# Mutations in a minibinder against an Actinomyces nucleotidyltransferase domain

The target is a nucleotidyltransferase domain from Actinomyces.

Target sequence: MTTSATAPSEPVLGPLGLRLRSHRDEVRAYLTGFHMSNVRVFGSTSRGSDRETSDIDLLVQADRAPSLFTLARAERGLQTLLGAPVDIVPDDAIRPDLREQILSEAVPL

Starting minibinder: MRKEKIEKAKEVLKAQGQDQDMLDYLDDLAESGEKEVYLNVRKKDEEDAEILAKALRDNGMTPDDPDGITVEPRPPDSPYPFYRLRIKLLN

Computed backbone of the complex, before any changes:
């Protein structure tokens, strides 16, 4: 009987997914400095269909709604760390028309 | 000249009571040496992104270049279309 192993939606990781996983602790620690937690991955990286040219899409919980500029600073730091463009979306600021889709595919980092 | 342009923009924004987060971001850019950056805008309508771009231009983010901020769609390989602002920091 397989119970926890049935989370088969966890995909074979593409190149950026593997890179993100290998830096998981560093990414989490970095985002803590911006008061961001509960880091999740969505988009092509979560599905395992990312390529070297893909963006990394992250969903986060933020204790205070970060400004556009605070998000940009965090994204640039992670881009330097990961070598790929990063888009950080606070989970209380998801576009309403995309919320169900993004939440359904989001996978914990 | 680049740092001088950024410091001039900061003085204008500060006099207008702009957000400290914007000022901190401008400081980071002044130290980075980058000539161009992208700022992700999570708006579904291009018009909303243009309103933000106009506000940033009007508040002096690129005071010497009226075309220093342009709205672009993000690349189409994302399943979540967003707009971004392309911001030129150096002439």
């Amino acid at each position: 009987m397989t119970t926890s192993a049935t989370a088969p939606s966890e995909p074979v990781l593409g190149p950026l997914g593997l890179r993100l996983r290998s830096h998981r602790d560093e990414v989490r620690a970095y985002l803590t400095g911006f008061h961001m937690s509960n880091v999740r991955v969505f988009g092509s990286t979560s599905r395992g269909s990312d390529r070297e040219t893909s963006d990394i899409d992250l969903l986060v919980q933020a204790d205070r709604a970060p400004s556009l500029f605070t998000l940009a600073r965090a994204e640039r730091g992670l881009q330097t760390l990961l070598g790929a463009p990063v888009d950080i979306v606070p989970d209380d600021a998801i576009r309403p028309d995309l919320r169900e889709q993004i939440l359904s595919e989001a996978v914990p980092l | 000249m680049r740092k001088e342009k950024i410091e001039k923009a900061k003085e204008v924004l500060k006099a207008q009571g702009q957000d400290q987060d914007m000022l901190d971001y401008l400081d980071d850019l002044a130290e980075s040496g980058e000539k161009e950056v992208y700022l992700n805008v999570r708006k579904k309508d291009e018009e909303d992104a243009e309103i933000l771009a106009k506000a940033l231009r009007d508040n002096g983010m690129t005071p010497d270049d009226p075309d220093g901020i342009t709205v672009e769609p993000r690349p189409p390989d994302s399943p979540y279309p967003f707009y971004r602002l392309r911001i030129k920091l150096l002439n």

Every structure and binding effect described here is predicted by computation rather than measured.

## Step 1: D24S and D77N

The first template, meaning the best design so far, is the starting binder. Its D24, in helix 2, rests against target R73, while its loop residue D77 grazes target S54. The D24S/D77N variant is predicted to bind less tightly than the template and is set aside. It has no reliable pose, so the cost of removing either negative charge cannot be traced.

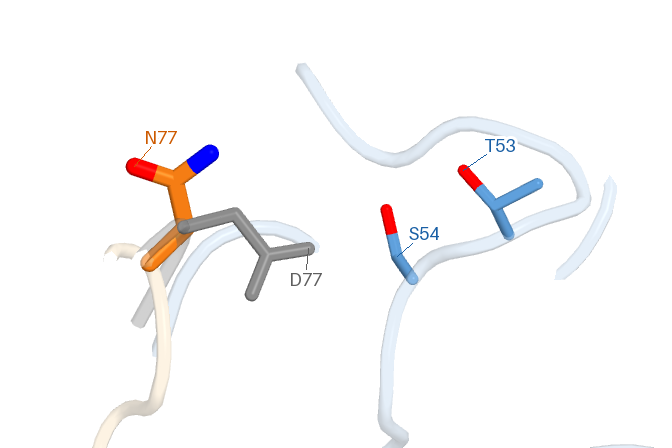
D77N near target T53 and S54, with the variant overlaid on the earlier pose (old side chain gray, new one orange, target residues blue). Throughout, dashed lines are the polar contacts of just the one model drawn; the text follows the consensus of the predictions, so the two can differ.

## Step 2: E34R and R74Q

Both mutations alter charged binder loop residues: E34 forms a salt bridge with target R76, and R74 with target D55 and D87. When they are applied, predicted binding weakens, and the template stays. No dependable pose emerges. Arginine at 34 plausibly repels target R76, while neutral glutamine cannot form salt bridges with the aspartates.

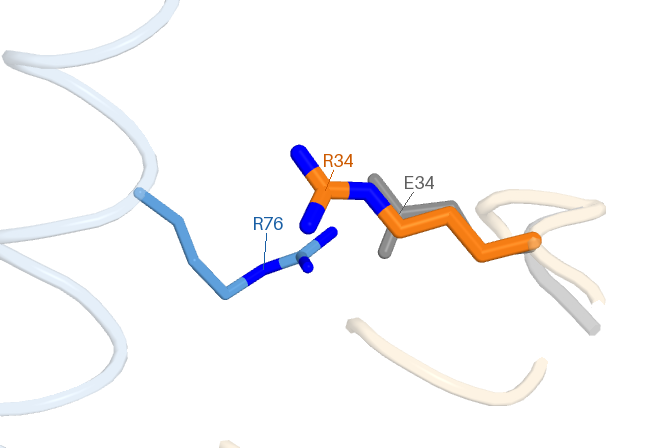
E34R beside target R76, with the variant overlaid on the earlier pose.

## Step 3: V37F and R42Y

Binder V37, in strand 1, brushes target R76. Binder loop residue R42 pairs with target E75 and D87 and hydrogen-bonds to the I88 backbone. V37F with R42Y pushes predicted binding downward, and both are dropped. The pose is uncertain, but the lost charge at 42 or added bulk at 37 could be responsible.

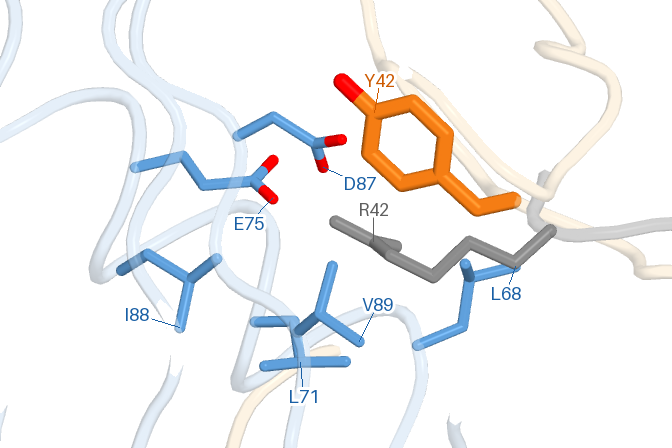
R42Y near target L68, L71, E75 and D87, with the variant overlaid on the earlier pose.

## Step 4: L52F

Binder L52, in helix 3, only just reaches target L68. Once L52F is in the sequence, predicted affinity is higher, and this variant becomes the template. Phenylalanine settles against L68, suggesting that the larger nonpolar side chain covers hydrophobic surface that leucine leaves open.

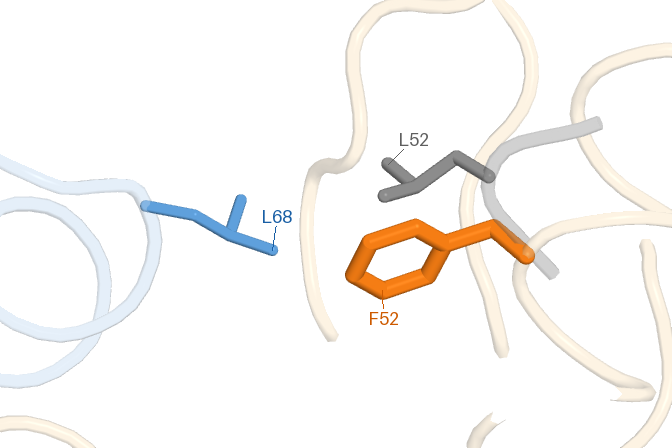
L52F beside target L68.

## Step 5: E7A and P79A

Binder E7, in helix 1, has no lasting target contact, whereas binder loop residue P79 lies against target F42, G43 and D57. Versus the template, the E7A/P79A variant is predicted to be the stronger binder, and it takes over.

A7 remains outside the interface, and A79 meets target F42 and I102. The pose shifts: binder D24 gains a salt bridge with target R73, and binder D45 meets target L68. Binder R42 gives up target E75 and D87 and bonds to the P66 backbone. Removing proline may let the loop resettle, although E7A could also contribute.

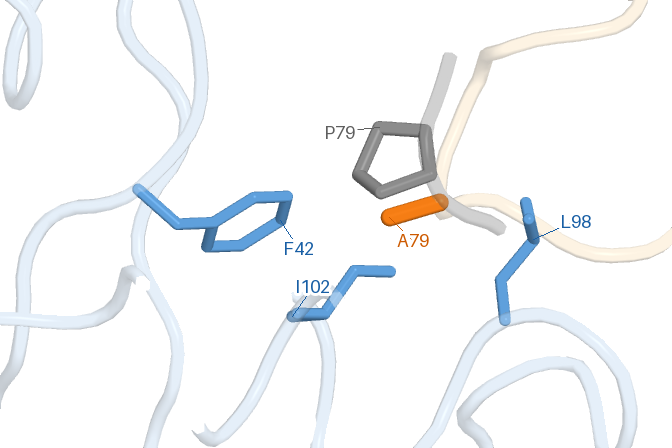
P79A near target F42, L98 and I102, with the old binder overlaid on the new pose.

## Step 6: K44Y and A49P

In binder helix 3, K44 skims target A65 and P66, and A49 skims target L68. The K44Y/A49P variant is classed as lowering predicted affinity and is rejected. Y44 finds no stable partner, P49 presses against target L68, and binder R84 loses its salt bridge with target D55. Proline lacks a backbone amide hydrogen and may distort the helix.

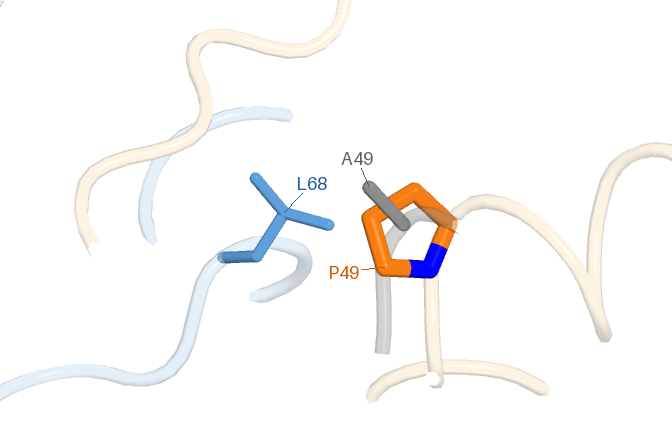
A49P beside target L68.

## Step 7: K44L and D77Q

Binder K44 lightly contacts target A65 and P66, and binder D77 now grazes target L98. The K44L/D77Q variant is predicted to bind about as tightly as the template, which is retained. L44 makes no lasting contact and Q77 stays marginal, so neither original charge seems essential.

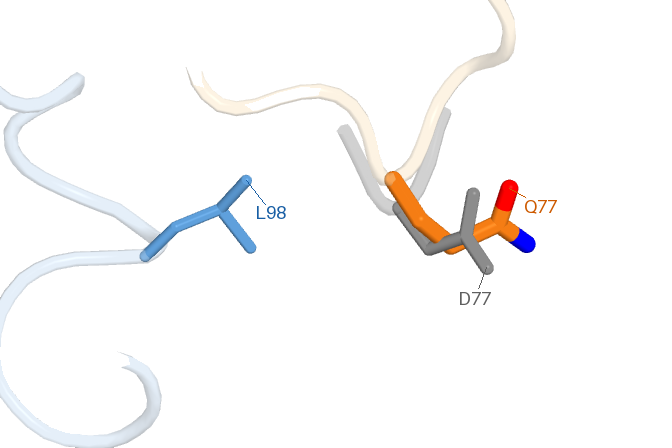
D77Q beside target L98.

## Step 8: D21S and F52Y

Binder D21, in helix 2, hydrogen-bonds to target S67 and T70, and binder F52 now lies against target F69. When D21S and F52Y are applied, predicted binding weakens sharply, so neither is kept. S21 bonds only to target S67, Y52 meets target L68 instead of F69, and the pose shifts. Serine may be too short, or the tyrosine hydroxyl may suit this nonpolar patch poorly.

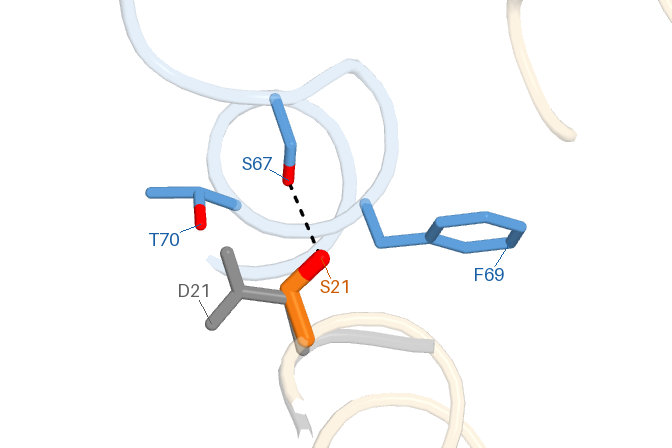
D21S near target S67, F69 and T70.

## Step 9: M22W and E34L

Binder M22, in helix 2, contacts target F69, and binder E34 both leans on and pairs with target R76. M22W with E34L moves predicted binding neither way, and the template stands. W22 still meets F69, and L34 lies along R76, although binder D21 loses its bond to target T70. Nonpolar contact may offset the missing salt bridge.

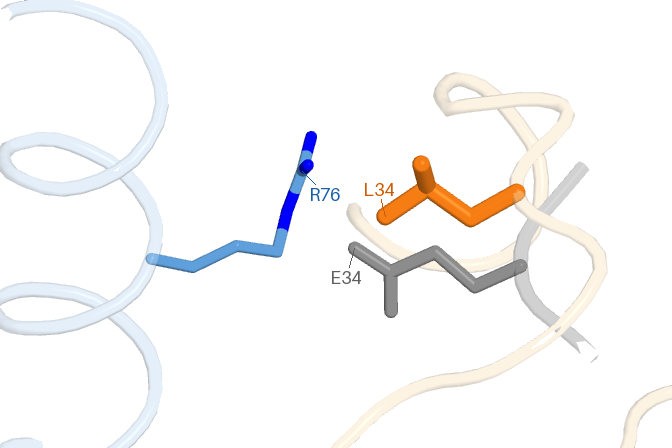
E34L beside target R76.

## Step 10: K44V and R84N

Binder K44 sits at the edge of target A65 and P66, while binder R84, in strand 3, forms salt bridges with target D55 and D87. Once K44V and R84N are in the sequence, predicted affinity is far lower, and both are discarded. Neither new residue holds a contact, and the pose shifts. Since leucine at 44 appears tolerated in step 7, the lost arginine is the likelier cause, though valine may also destabilize the helix.

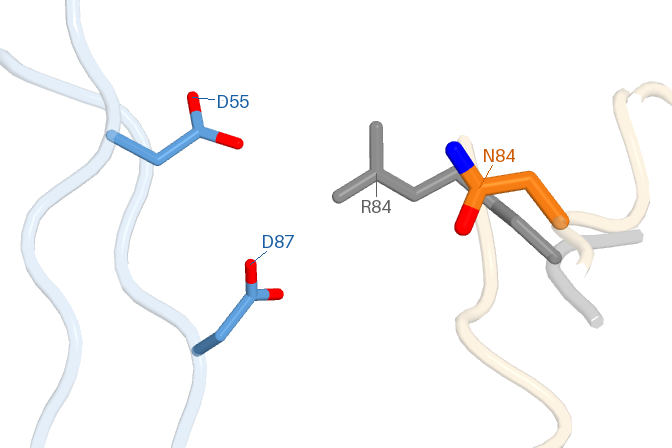
R84N near target D55 and D87.

## Step 11: M22W and A79M

Binder M22 rests on target F69, and binder A79 on target F42 and I102. Versus the template, the M22W/A79M variant is predicted to be much the weaker binder and is not adopted. W22 keeps F69, but M79 reaches target G43, Q101, I102 and E105 in a shifted pose. Because M22W also appears in the neutral step 9, methionine's bulk at 79 is the main suspect.

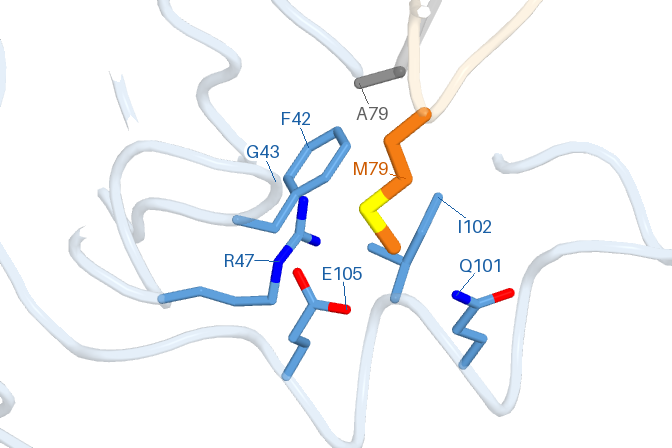
A79M near target F42, Q101, I102 and E105, with the old binder overlaid on the new pose.

## Step 12: D24N

Binder D24 forms a salt bridge with target R73. Variant D24N is rated as lowering predicted affinity, leaving the template in place. Asparagine still touches R73, but the salt bridge disappears and the pose shifts. The side chains are similar in size, which points to charge as the useful property and is consistent with step 1.

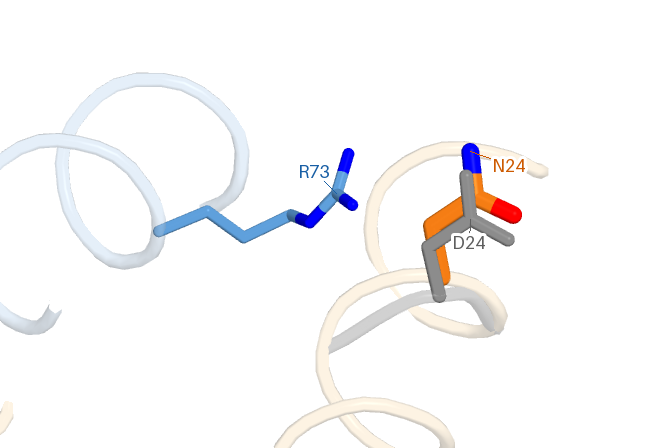
D24N beside target R73.

## Step 13: E34D and Y80S

Binder E34 pairs with target R76, and binder loop residue Y80 lies against target V89. The E34D/Y80S variant is predicted to bind more tightly and becomes the template.

D34 preserves the salt bridge, while S80 only brushes target V89 and A93. Binder Y38, in strand 1, now hydrogen-bonds to target Q79 and the V86 backbone and rests on P85, although binder N40 and R84 let go of target D87. The smaller side chains may allow this strand to seat better, but their contributions cannot be separated.

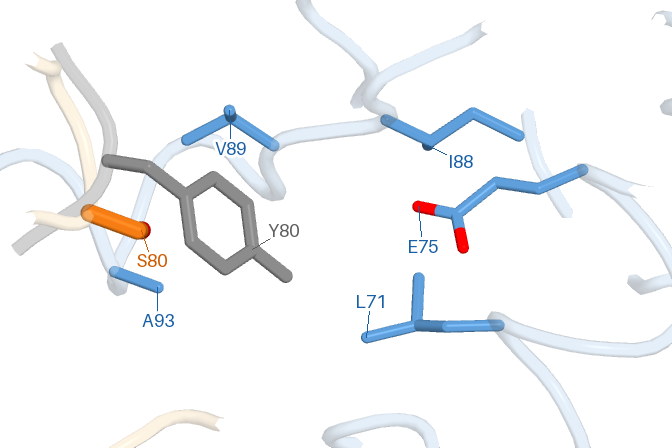
Y80S near target L71, E75, I88, V89 and A93.

## Step 14: S78A

Binder loop residue S78 hydrogen-bonds through its backbone to target R95. When S78A is applied, predicted binding should persist unchanged, so the template stays. Alanine keeps that bond, suggesting that the hydroxyl is dispensable, although binder R74 loses its salt bridge with target D55.

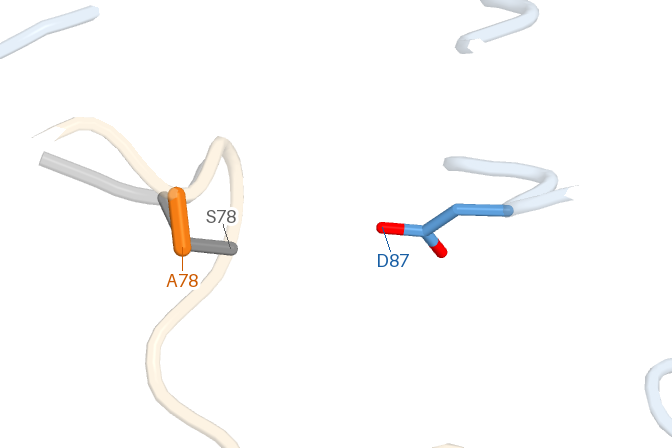
S78A near target D87.

## Step 15: M22Q and R42N

Binder M22 contacts target F69, and binder R42 bonds to the target P66 backbone. M22Q with R42N pushes predicted binding steeply downward, and the pair is abandoned. No trustworthy pose is available. Polar glutamine may cover F69 less well than methionine or tryptophan, and asparagine may lack arginine's reach.

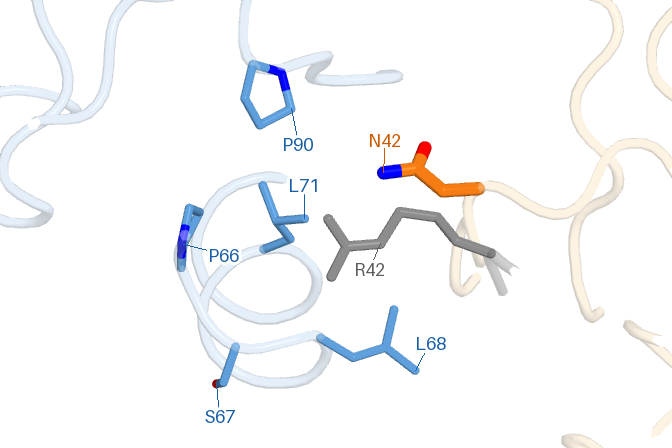
R42N near target P66, S67, L68, L71 and P90.

## Step 16: Y38S

Binder Y38 engages target Q79, P85 and the V86 backbone. Once Y38S is in the sequence, predicted affinity is lower, so tyrosine is retained. Serine makes no lasting contact, and the return of binder N40 and R84 to target D87 does not compensate. The site apparently rewards a ring that provides both reach and contact surface.

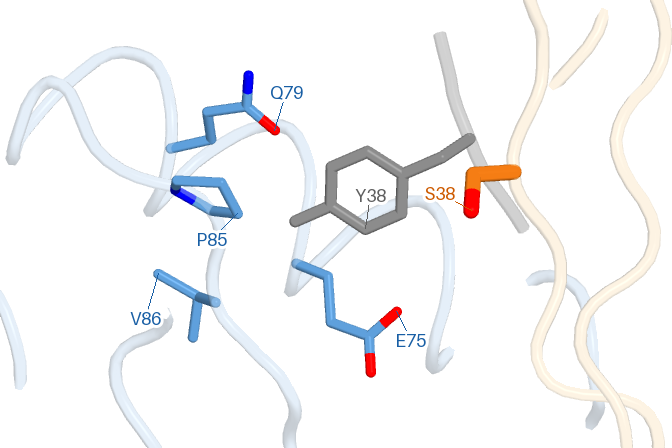
Y38S near target E75, Q79, P85 and V86.

## Step 17: L29I and S78A

Binder L29, in helix 2, grazes target R76, and the binder S78 backbone bonds to target R95. Versus the template, L29I/S78A is predicted to be an equally good binder and does not replace it. I29 has no stable contact, and A78 only skims target R95 and L98. Both original side chains appear peripheral.

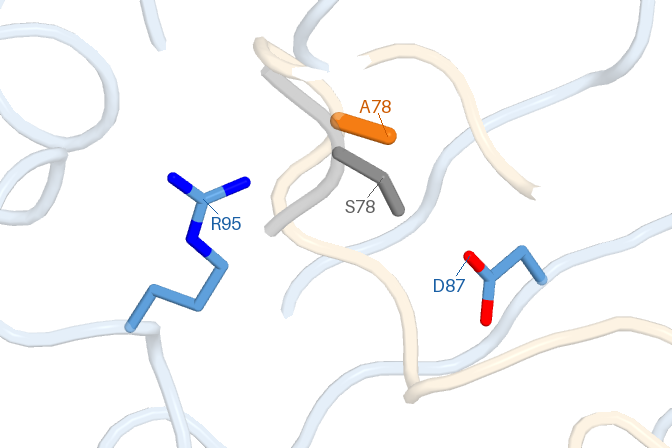
S78A near target D87 and R95.

## Step 18: N40G and A49R

Binder N40, in strand 1, hydrogen-bonds to target E75, and binder A49 lightly touches target L68. The N40G/A49R variant is classed as lowering predicted affinity and is set aside. G40 merely brushes L68, R49 finds no partner, and binder Y38 loses target Q79, P85 and V86. Glycine may loosen the strand, or arginine may fit poorly beside the leucine.

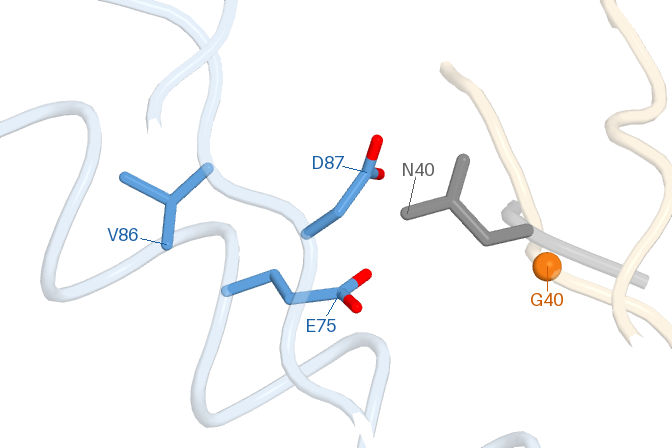
N40G near target E75, V86 and D87.

## Step 19: D48E

Binder D48, in helix 3, sits against target F69. The D48E variant is predicted to bind far less tightly than the template and is rejected. Charge is conserved, so the extra methylene may crowd the interface, but without a reliable pose this remains conjecture.

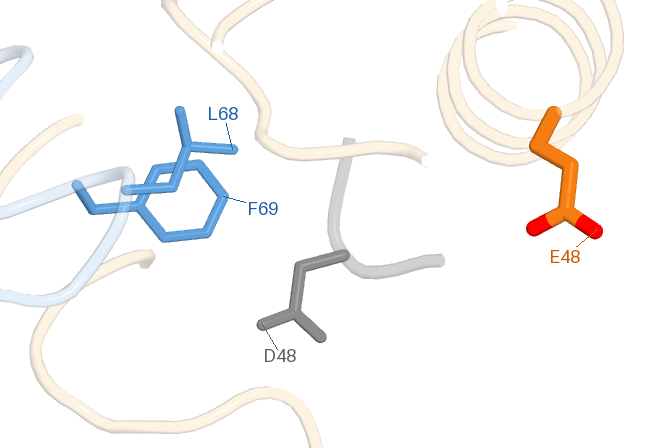
D48E near target L68 and F69, with the variant overlaid on the earlier pose.

## What the target wants from a binder

The best design is the template from step 13, carrying E7A, E34D, L52F, P79A and Y80S. It is predicted to bind far better than the starting design, with a confidently modelled interface.

Final sequence: MRKEKIAKAKEVLKAQGQDQDMLDYLDDLAESGDKEVYLNVRKKDEEDAEIFAKALRDNGMTPDDPDGITVEPRPPDSASPFYRLRIKLLN

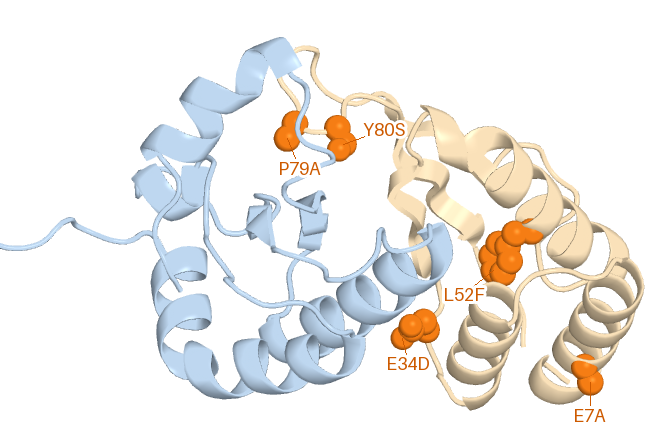
The whole final complex, with the target pale blue, the binder pale orange and side chains that differ from the start as orange spheres.

The predictions favor nonpolar cover for target L68 and F69, supplied by binder M22, Y25, L39 and especially phenylalanine at 52. Around this patch, they favor acidic binder residues: D21 toward target S67 and T70, D24 and D28 toward target R73, and D34 toward target R76, although leucine at 34 appears tolerable alongside M22W.

Target D55 and D87 call for positive partners, here binder R74 and R84. Binder Y38 and N40 hold target Q79, P85, V86 and E75, while binder R42 reaches the target P66 backbone. Small side chains at binder 79 and 80 seem to suit the loop, whose backbone bonds to target R95.

The clearest changes to avoid, each tested alone, are neutralizing binder D24, shrinking Y38 and lengthening D48. Paired mutations add less certain warnings against replacing binder arginines 42, 74 or 84, and against bulk at 79, positive charge at 34, or proline or arginine at 49.